# Side-chain replacements in a nanobody against GrpE

The target is the nucleotide exchange factor GrpE from Actinomycetes.

Target sequence: MIAKAAAWWRQMRRGRGETPPDPERDLLVAAMIDIGDRLRDRDPALWKRLNRHLGEVGVECVIVDGQPYDERLHDAVGREPTADPDLQKTVASTERAGYVDRGRVLRLPEVMVFRTEGIGDDG

Starting nanobody, numbered sequentially along the chain: QVQLVESGGGLVQPRGSLRLSCAASGFISHIFLMSWYRQAPGKEREMVSTIIFPNNSTNYSDSVKGRFTISRDNAKNTVYLHMNSLKPEDTAVYYCNAVTRGEEPWGQGTQVTVSS

Predicted complex (target, then binder):
């Protein structure tokens, strides 16, 4: 998973004549994101602090809860059942945050998507 | 396909202001973020500002923080770069860029010249 996102990110950078590569910084950013993924459920306040520090150096965290699901912008990792048709095909939760480093996408958000499949409103 | 058209460049005096516009058309619902880049003669193209569509978060290079503001008008499918306190070193061709999963279209650029 991380290797695919890193390859996609490197491909997008090469064609734009951007800031020279800084491999040491890139490794630190990737490590902080990886640590943050493991931290988020255990200590959300510390996770927010980590993301605040990443933001100070241009790395933005992306949460997409409640947005319409779009397979071109989100990586679906599962489904969440719902009886509410207004929630059909919307992002139920962002399981792993997306990250953007100064206009370069490091990772798309990984999401659970609401589905009503076979469930009607029995109300 | 997403198409981008920049406008608003021109000649301006130091400490002046300009507003650049980037109008997006085509499959614009698939845009994840839009950025402004610039390239001065003899220099590498550099990121100036980015706006991330899902949450409207913004980012700026250190060289423009406090002077430039990126904003978005969803109704017009347009992203703006509000440039204040302009300096001669801001002279460059400014490019709009959008990122989708499958493509990263660029505009043709608009020249900004800050007179010395």
């Amino acid at each position: 998973m991380i290797a695919k996102a890193a390859a996609w990110w490197r491909q997008m950078r090469r064609g734009r004549g951007e800031t020279p590569p800084d491999p040491e910084r890139d490794l630190l950013v990737a490590a902080m994101i990886d640590i943050g993924d493991r931290l988020r459920d255990r200590d959300p306040a510390l996770w927010k602090r980590l993301n605040r520090h990443l933001g100070e150096v241009g790395v933005e965290c992306v949460i997409v809860d409640g947005q319409p699901y779009d397979e071109r912008l989100h990586d679906a990792v599962g489904r969440e059942p719902t009886a509410d048709p207004d929630l059909q095909k919307t992002v139920a939760s962002t399981e792993r945050a997306g990250y953007v480093d100064r206009g370069r996408v490091l990772r798309l958000p990984e999401v659970m998507v609401f589905r009503t499949e076979g469930i009607g409103d029995d109300g | 396909q997403v198409q981008l058209v920049e406008s608003g460049g021109g000649l301006v005096q130091p400490r002046g202001s300009l507003r650049l516009s980037c109008a997006a058309s085509g499959f614009i619902s698939h845009i994840f973020l839009m950025s402004w880049y610039r390239q001065a003669p003899g220099k590498e193209r550099e990121m100036v500002s980015t706006i991330i569509f899902p949450n409207n978060s913004t980012n700026y290079s250190d060289s423009v923080k406090g002077r430039f503001t990126i904003s978005r008008d969803n109704a017009k499918n347009t992203v703006y770069l509000h440039m204040n306190s302009l300096k001669p070193e801001d002279t460059a061709v400014y490019y709009c860029n959008a990122v989708t999963r499958g493509e990263e279209p660029w505009g043709q650029g608009t020249q900004v010249t800050v007179s010395s």

None of these binders has been made or assayed, and every structure and binding effect is a computed prediction.

## R101D

The R101D change is predicted to hurt binding severely. In the starting design, our first reference, R101 of CDR3 forms a salt bridge with target D75, hydrogen-bonds to the backbone of target E71 and lies against target R72 and L108. Aspartate is much shorter and brings a negative charge toward D75, which probably explains why the variant has no reliable binding geometry.

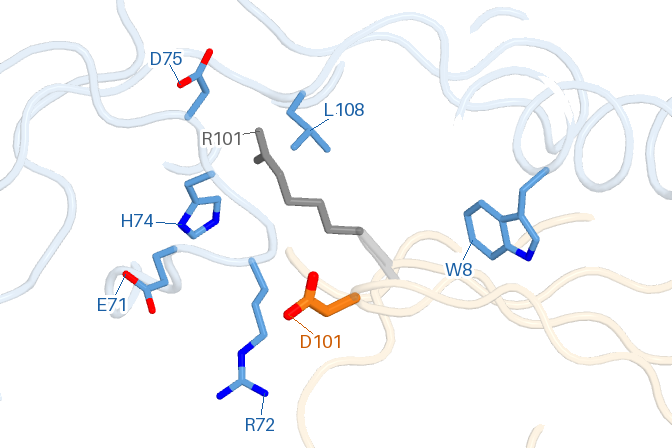
R101D near target E71, R72, D75 and L108, with the old side chain gray, the new one orange and target residues blue. Only one of the repeated predictions is pictured each time, with dashes for its possible hydrogen bonds; the text counts only contacts that most of the models share.

## I31L/I52Y/N55H

Together, I31L/I52Y/N55H make the nanobody a far worse binder in prediction. In the reference, I31 of CDR1 grazes target L73. In CDR2, I52 rests on the strand residues E60, V62 and V100 of the target, and N55 hydrogen-bonds to the backbone of target C61. Two rings may crowd this strand surface, but the variant cannot be placed with confidence and no single replacement can be blamed.

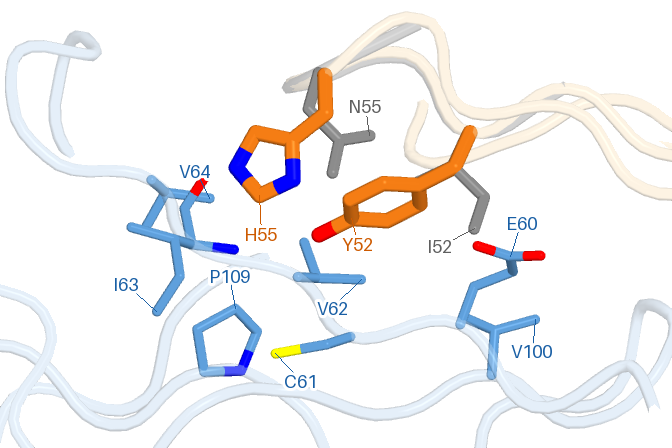
I52Y and N55H, laid onto the earlier design's pose, near target E60, C61, V62 and V100.

## N97L

N97L raises the predicted affinity. N97, at the base of CDR3, hydrogen-bonds to R16 in a target loop, whereas leucine lies against that same arginine. Arginine offers a hydrocarbon stem and a flat face as well as a charge, and covering these may be worth more than the lost hydrogen bond. This variant becomes the reference.

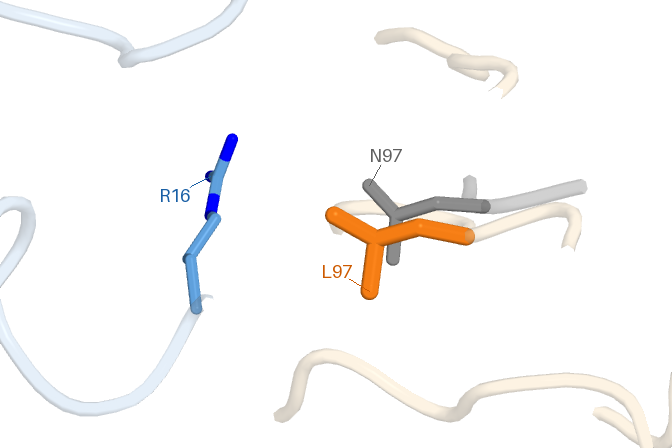
N97L beside target R16.

## T100L

For T100L, the prediction is essentially no change in binding. Neither threonine nor leucine at this CDR3 position makes a lasting contact with the target, so the added hydrophobic surface apparently goes unused here. The reference keeps T100.

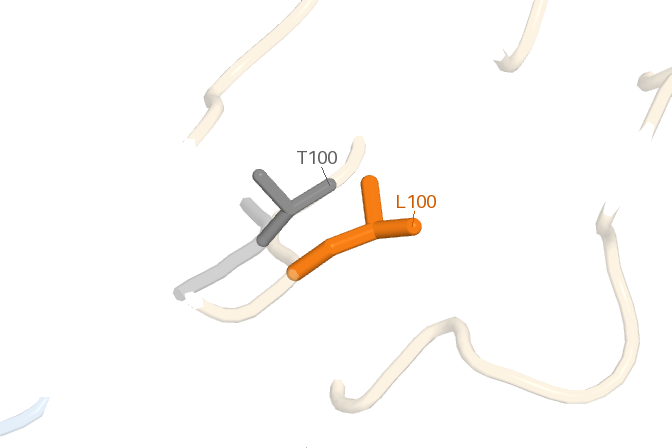
T100L, with no target residue close enough to be drawn.

## P54A

The P54A change is predicted to hurt binding greatly. The ring of P54 in CDR2 sits against target V62 and V64, while its backbone hydrogen-bonds to target Q67. Alanine offers less surface and leaves the loop more flexible. Either effect could matter in this sequence, for which no dependable complex emerges, and proline stays.

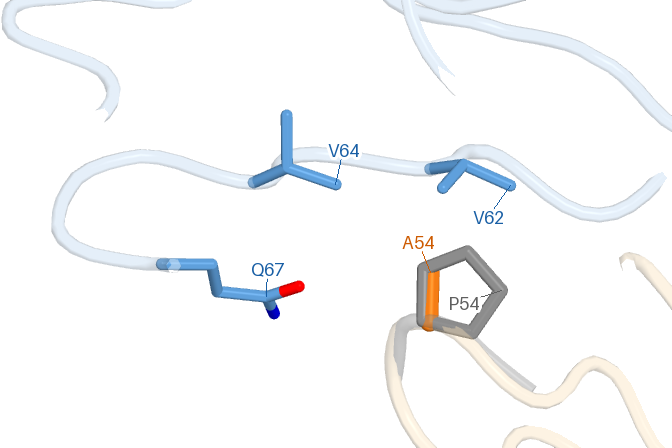
P54A, laid onto the earlier design's pose, near target V62, V64 and Q67.

## I31T

I31T is expected to make the nanobody bind better. Threonine, like isoleucine, only brushes target L73, so its own contact does not explain the gain. The differences appear elsewhere: binder F32 reaches target V100, and both T100 and R101 of the binder gain hydrogen bonds to the backbone of target R72. The smaller side chain may let CDR1 and CDR3 settle more closely. The reference now carries I31T/N97L.

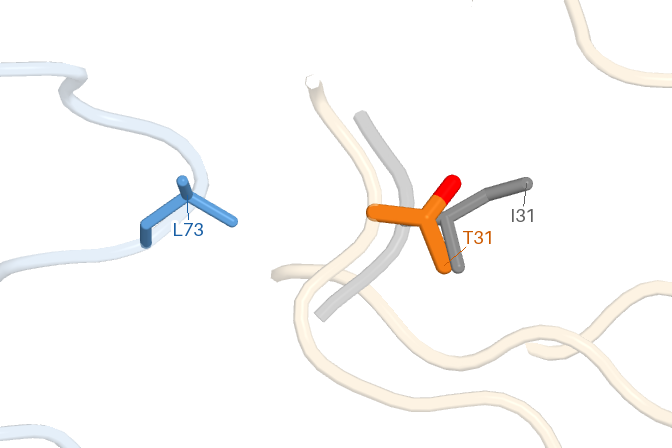
I31T beside target L73.

## P54A on the I31T/N97L reference

Here P54A sharply lowers the predicted affinity. Proline still meets target V62, V64 and Q67 in the reference, and the alanine variant again lacks a trustworthy placement. I31T evidently does not compensate for the loss of the ring, and the replacement is not kept.

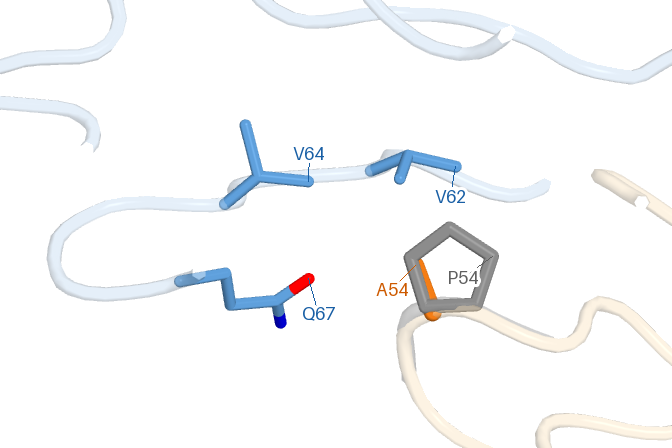
P54A, overlaid on the earlier design's pose, with target V62, V64 and Q67.

## V99L

With V99L, much worse binding is likely. V99 of CDR3 makes only glancing contact with target V105, too little to explain why the variant loses a well-defined complex. Leucine reaches farther and branches differently, so it may disturb the loop that presents binder R101. Valine is retained.

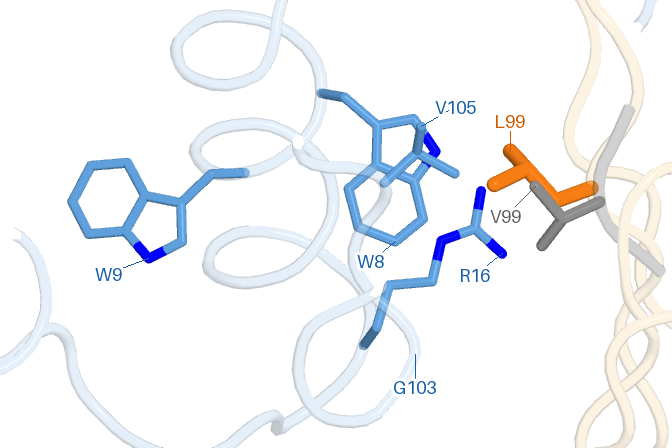
V99L among target W8, W9, R16, G103 and V105.

## I52L

The I52L change is predicted to hurt binding badly. In the current reference, I52 of CDR2 lies against target E60 and V100; with leucine, the binding geometry becomes uncertain. The two residues are isomers of similar hydrophobicity, which suggests that shape matters, particularly isoleucine's branch next to the backbone. I52 stays.

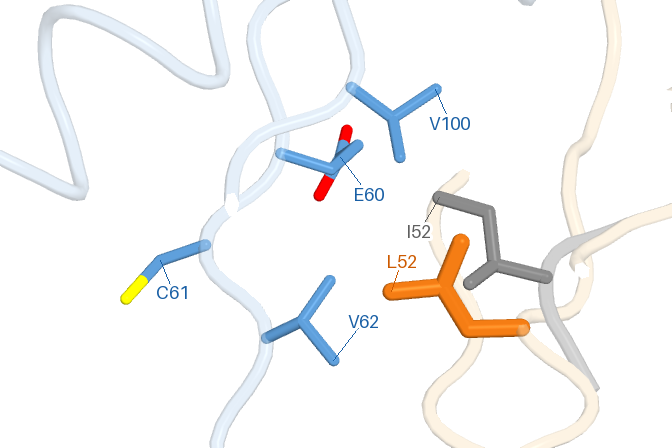
I52L near target E60, C61, V62 and V100.

## F32R/N55D/G102R

The combination F32R/N55D/G102R is modelled as binding far worse, with no reliable placement. F32 of CDR1 occupies a hydrophobic patch formed by target V62, L73, V100, V105, L108 and P109, an unwelcoming site for arginine's charge. Aspartate at binder position 55 loses the amide that can donate a hydrogen bond to the backbone of target C61. G102 of CDR3 has no persistent contact, though glycine may help the loop turn. Any of the three could contribute, and none is kept.

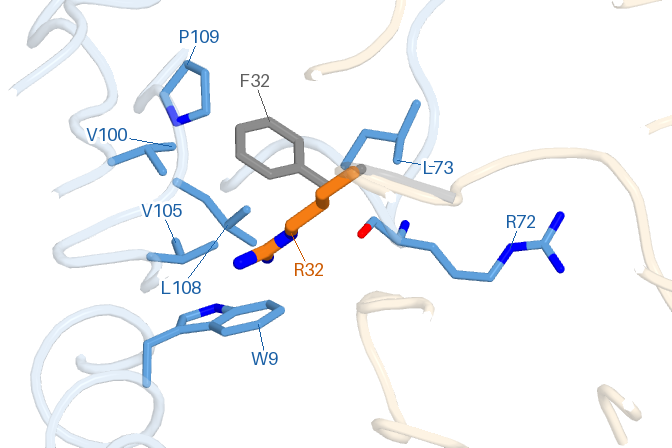
F32R, laid onto the earlier design's pose, among target L73, V100, V105, L108 and P109.

## T50L

T50L lowers the computed affinity by a wide margin. T50 of CDR2 fits against G103 in a target loop. Because glycine has no side chain, this is a close approach to the backbone, and there may be no room for leucine. The variant yields no convincing complex, so threonine remains.

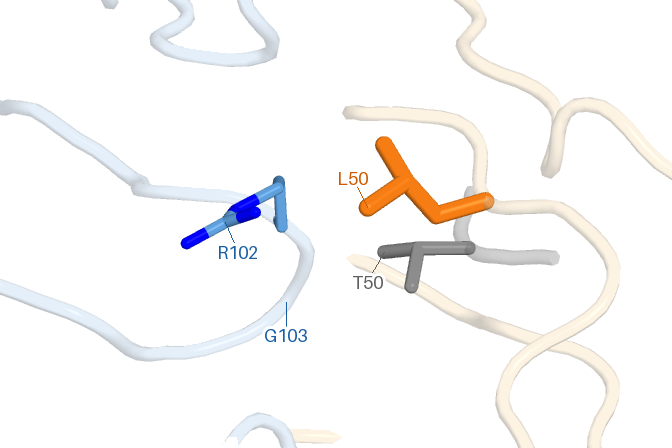
T50L beside target R102 and G103.

## F32Y/S57R/E103L

For F32Y/S57R/E103L, the outlook is much weaker predicted binding, and the variant's position on the target is unresolved. Tyrosine would bring a hydroxyl into the hydrophobic patch around binder F32, a plausible cost. However, S57 of CDR2, which skims target E60, and E103 of CDR3, which has no regular partner, change at the same time. The cause is therefore not isolated, and the reference stands.

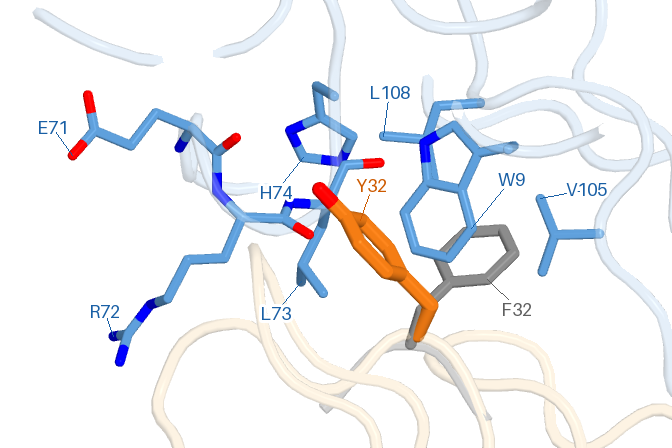
F32Y, laid onto the earlier design's pose, near target W9, L73, V105 and L108.

## T58H

The T58H change is predicted to be roughly neutral for binding. Both threonine and histidine at this CDR2 position have only marginal contact with target E60. The side chain probably points away from the interface, and the replacement is not carried forward.

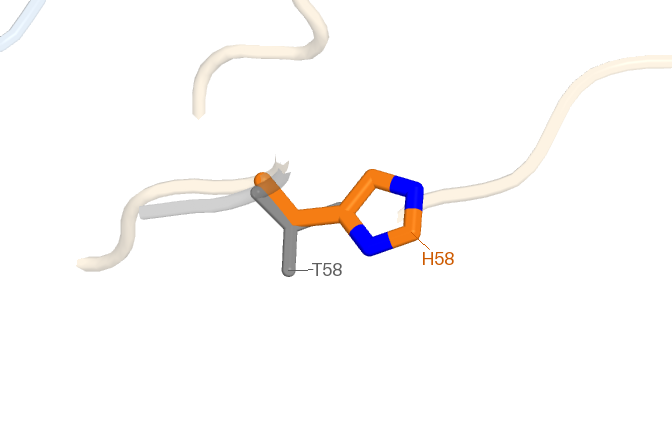
T58H, with no target residue near enough to be shown.

## N55Q

N55Q is expected to make the nanobody bind far worse. N55 of CDR2 hydrogen-bonds to the backbone of C61 on a target strand. Glutamine keeps the amide but adds a methylene group, and the complex is no longer well defined. A backbone partner has little freedom to move, so the amide probably needs asparagine's reach. N55 is kept.

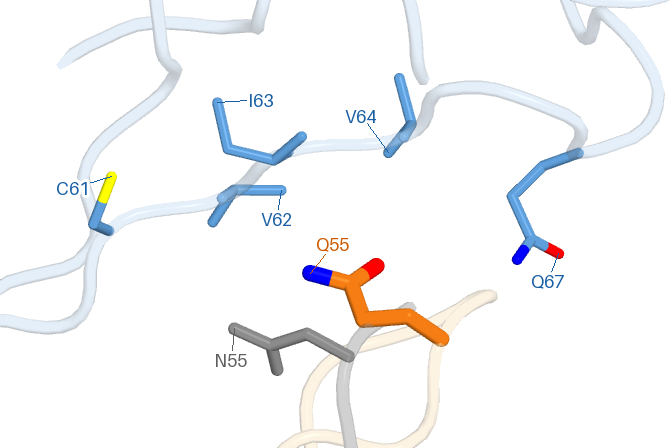
N55Q near target C61, V62, V64 and Q67.

## S29W/P54A/T100L

S29W/P54A/T100L raises the predicted affinity and becomes the reference. In CDR1, S29 grazes target L73, while tryptophan makes similarly light contact with target R72. In CDR2, alanine gives up proline's contacts with target V62 and V64 but preserves the backbone hydrogen bond to Q67. In CDR3, leucine trades threonine's hydrogen bond to the target R72 backbone for packing against that residue.

Alone, P54A is strongly unfavorable in both predictions, and T100L is neutral in a design without I31T, where it does not reach the target. Extra cover for R72 may offset the loss of proline, but the gain can be assigned only to the combination.

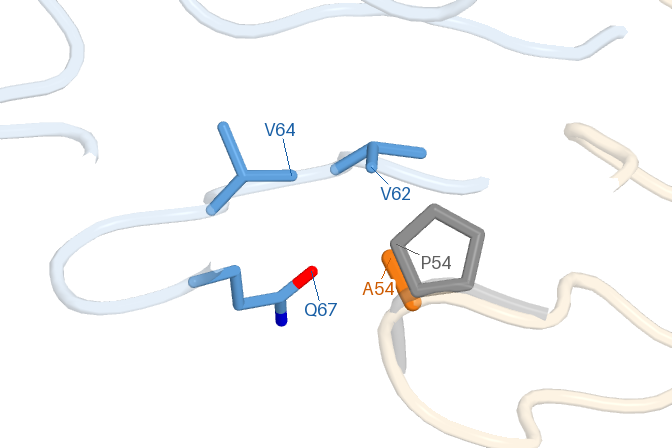
P54A beside target V62, V64 and Q67.

## L33W/N59Q/R101G

With L33W/N59Q/R101G, far worse binding is likely, and no dependable geometry is found. L33 of CDR1 rests on target V100, where tryptophan may be too bulky, while N59 of CDR2 only skirts target G58, E60 and R102. Glycine at binder position 101 removes the side chain that pairs with target D75, bonds to the backbone of E71 and H74, and lies along R72 and L108. That loss is a plausible cause, consistent with R101D, although the three effects cannot be separated. The reference is unchanged.

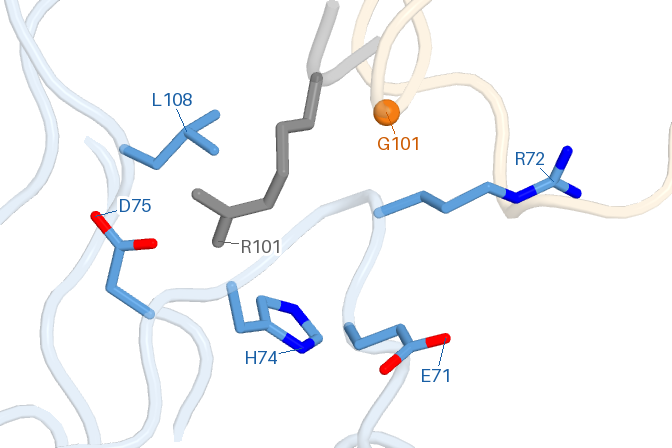
R101G, laid onto the earlier design's pose, near target E71, R72, H74, D75 and L108.

## The resulting design

The best design carries S29W/I31T/P54A/N97L/T100L. It is predicted to bind far better than the starting nanobody, and its interface is modelled with confidence.

Final sequence: QVQLVESGGGLVQPRGSLRLSCAASGFIWHTFLMSWYRQAPGKEREMVSTIIFANNSTNYSDSVKGRFTISRDNAKNTVYLHMNSLKPEDTAVYYCLAVLRGEEPWGQGTQVTVSS

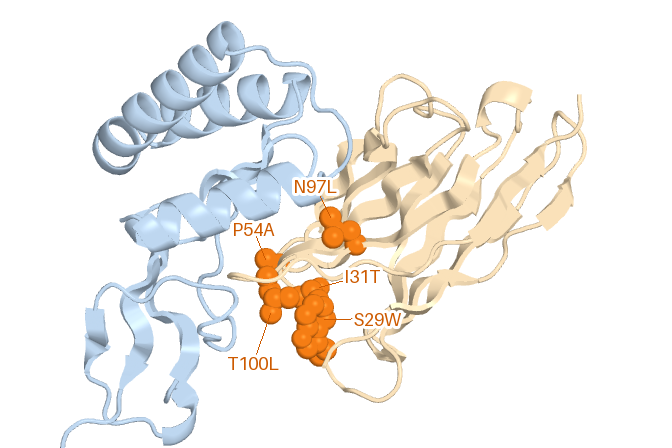
The whole final complex, with the target pale blue, the binder pale orange and the side chains that differ from the start as orange spheres.

## What GrpE asks of a binder

The predictions favor a nonpolar center, with binder F32 in the patch formed by target V62, L73, V100, V105, L108 and P109, and binder L33 and I52 alongside. Next to it, they favor a long, positive side chain at binder position 101, where arginine pairs with target D75 and bonds to the neighboring backbone. CDR2 does best with closely fitted residues: isoleucine at 52, threonine at 50 against target G103, and asparagine at 55 for the backbone of target C61.

Two target arginines offer surface to cover. Target R16 is better served by leucine than asparagine at binder position 97, and in the final model it also meets binder Y37, R45 and W106 and forms a salt bridge with E104. Target R72 lies against binder L100 and R101. Threonine is preferred to isoleucine at binder position 31, apparently for indirect reasons.

The predictions argue against an acid at binder position 101, against leucine at 50, 52 or 99, and against lengthening N55, however conservative some of these replacements look. Charge or a hydroxyl at position 32 is suspect, though seen only alongside other changes. Alanine at 54 is favored only together with W29 and L100; without them, the predictions favor keeping proline.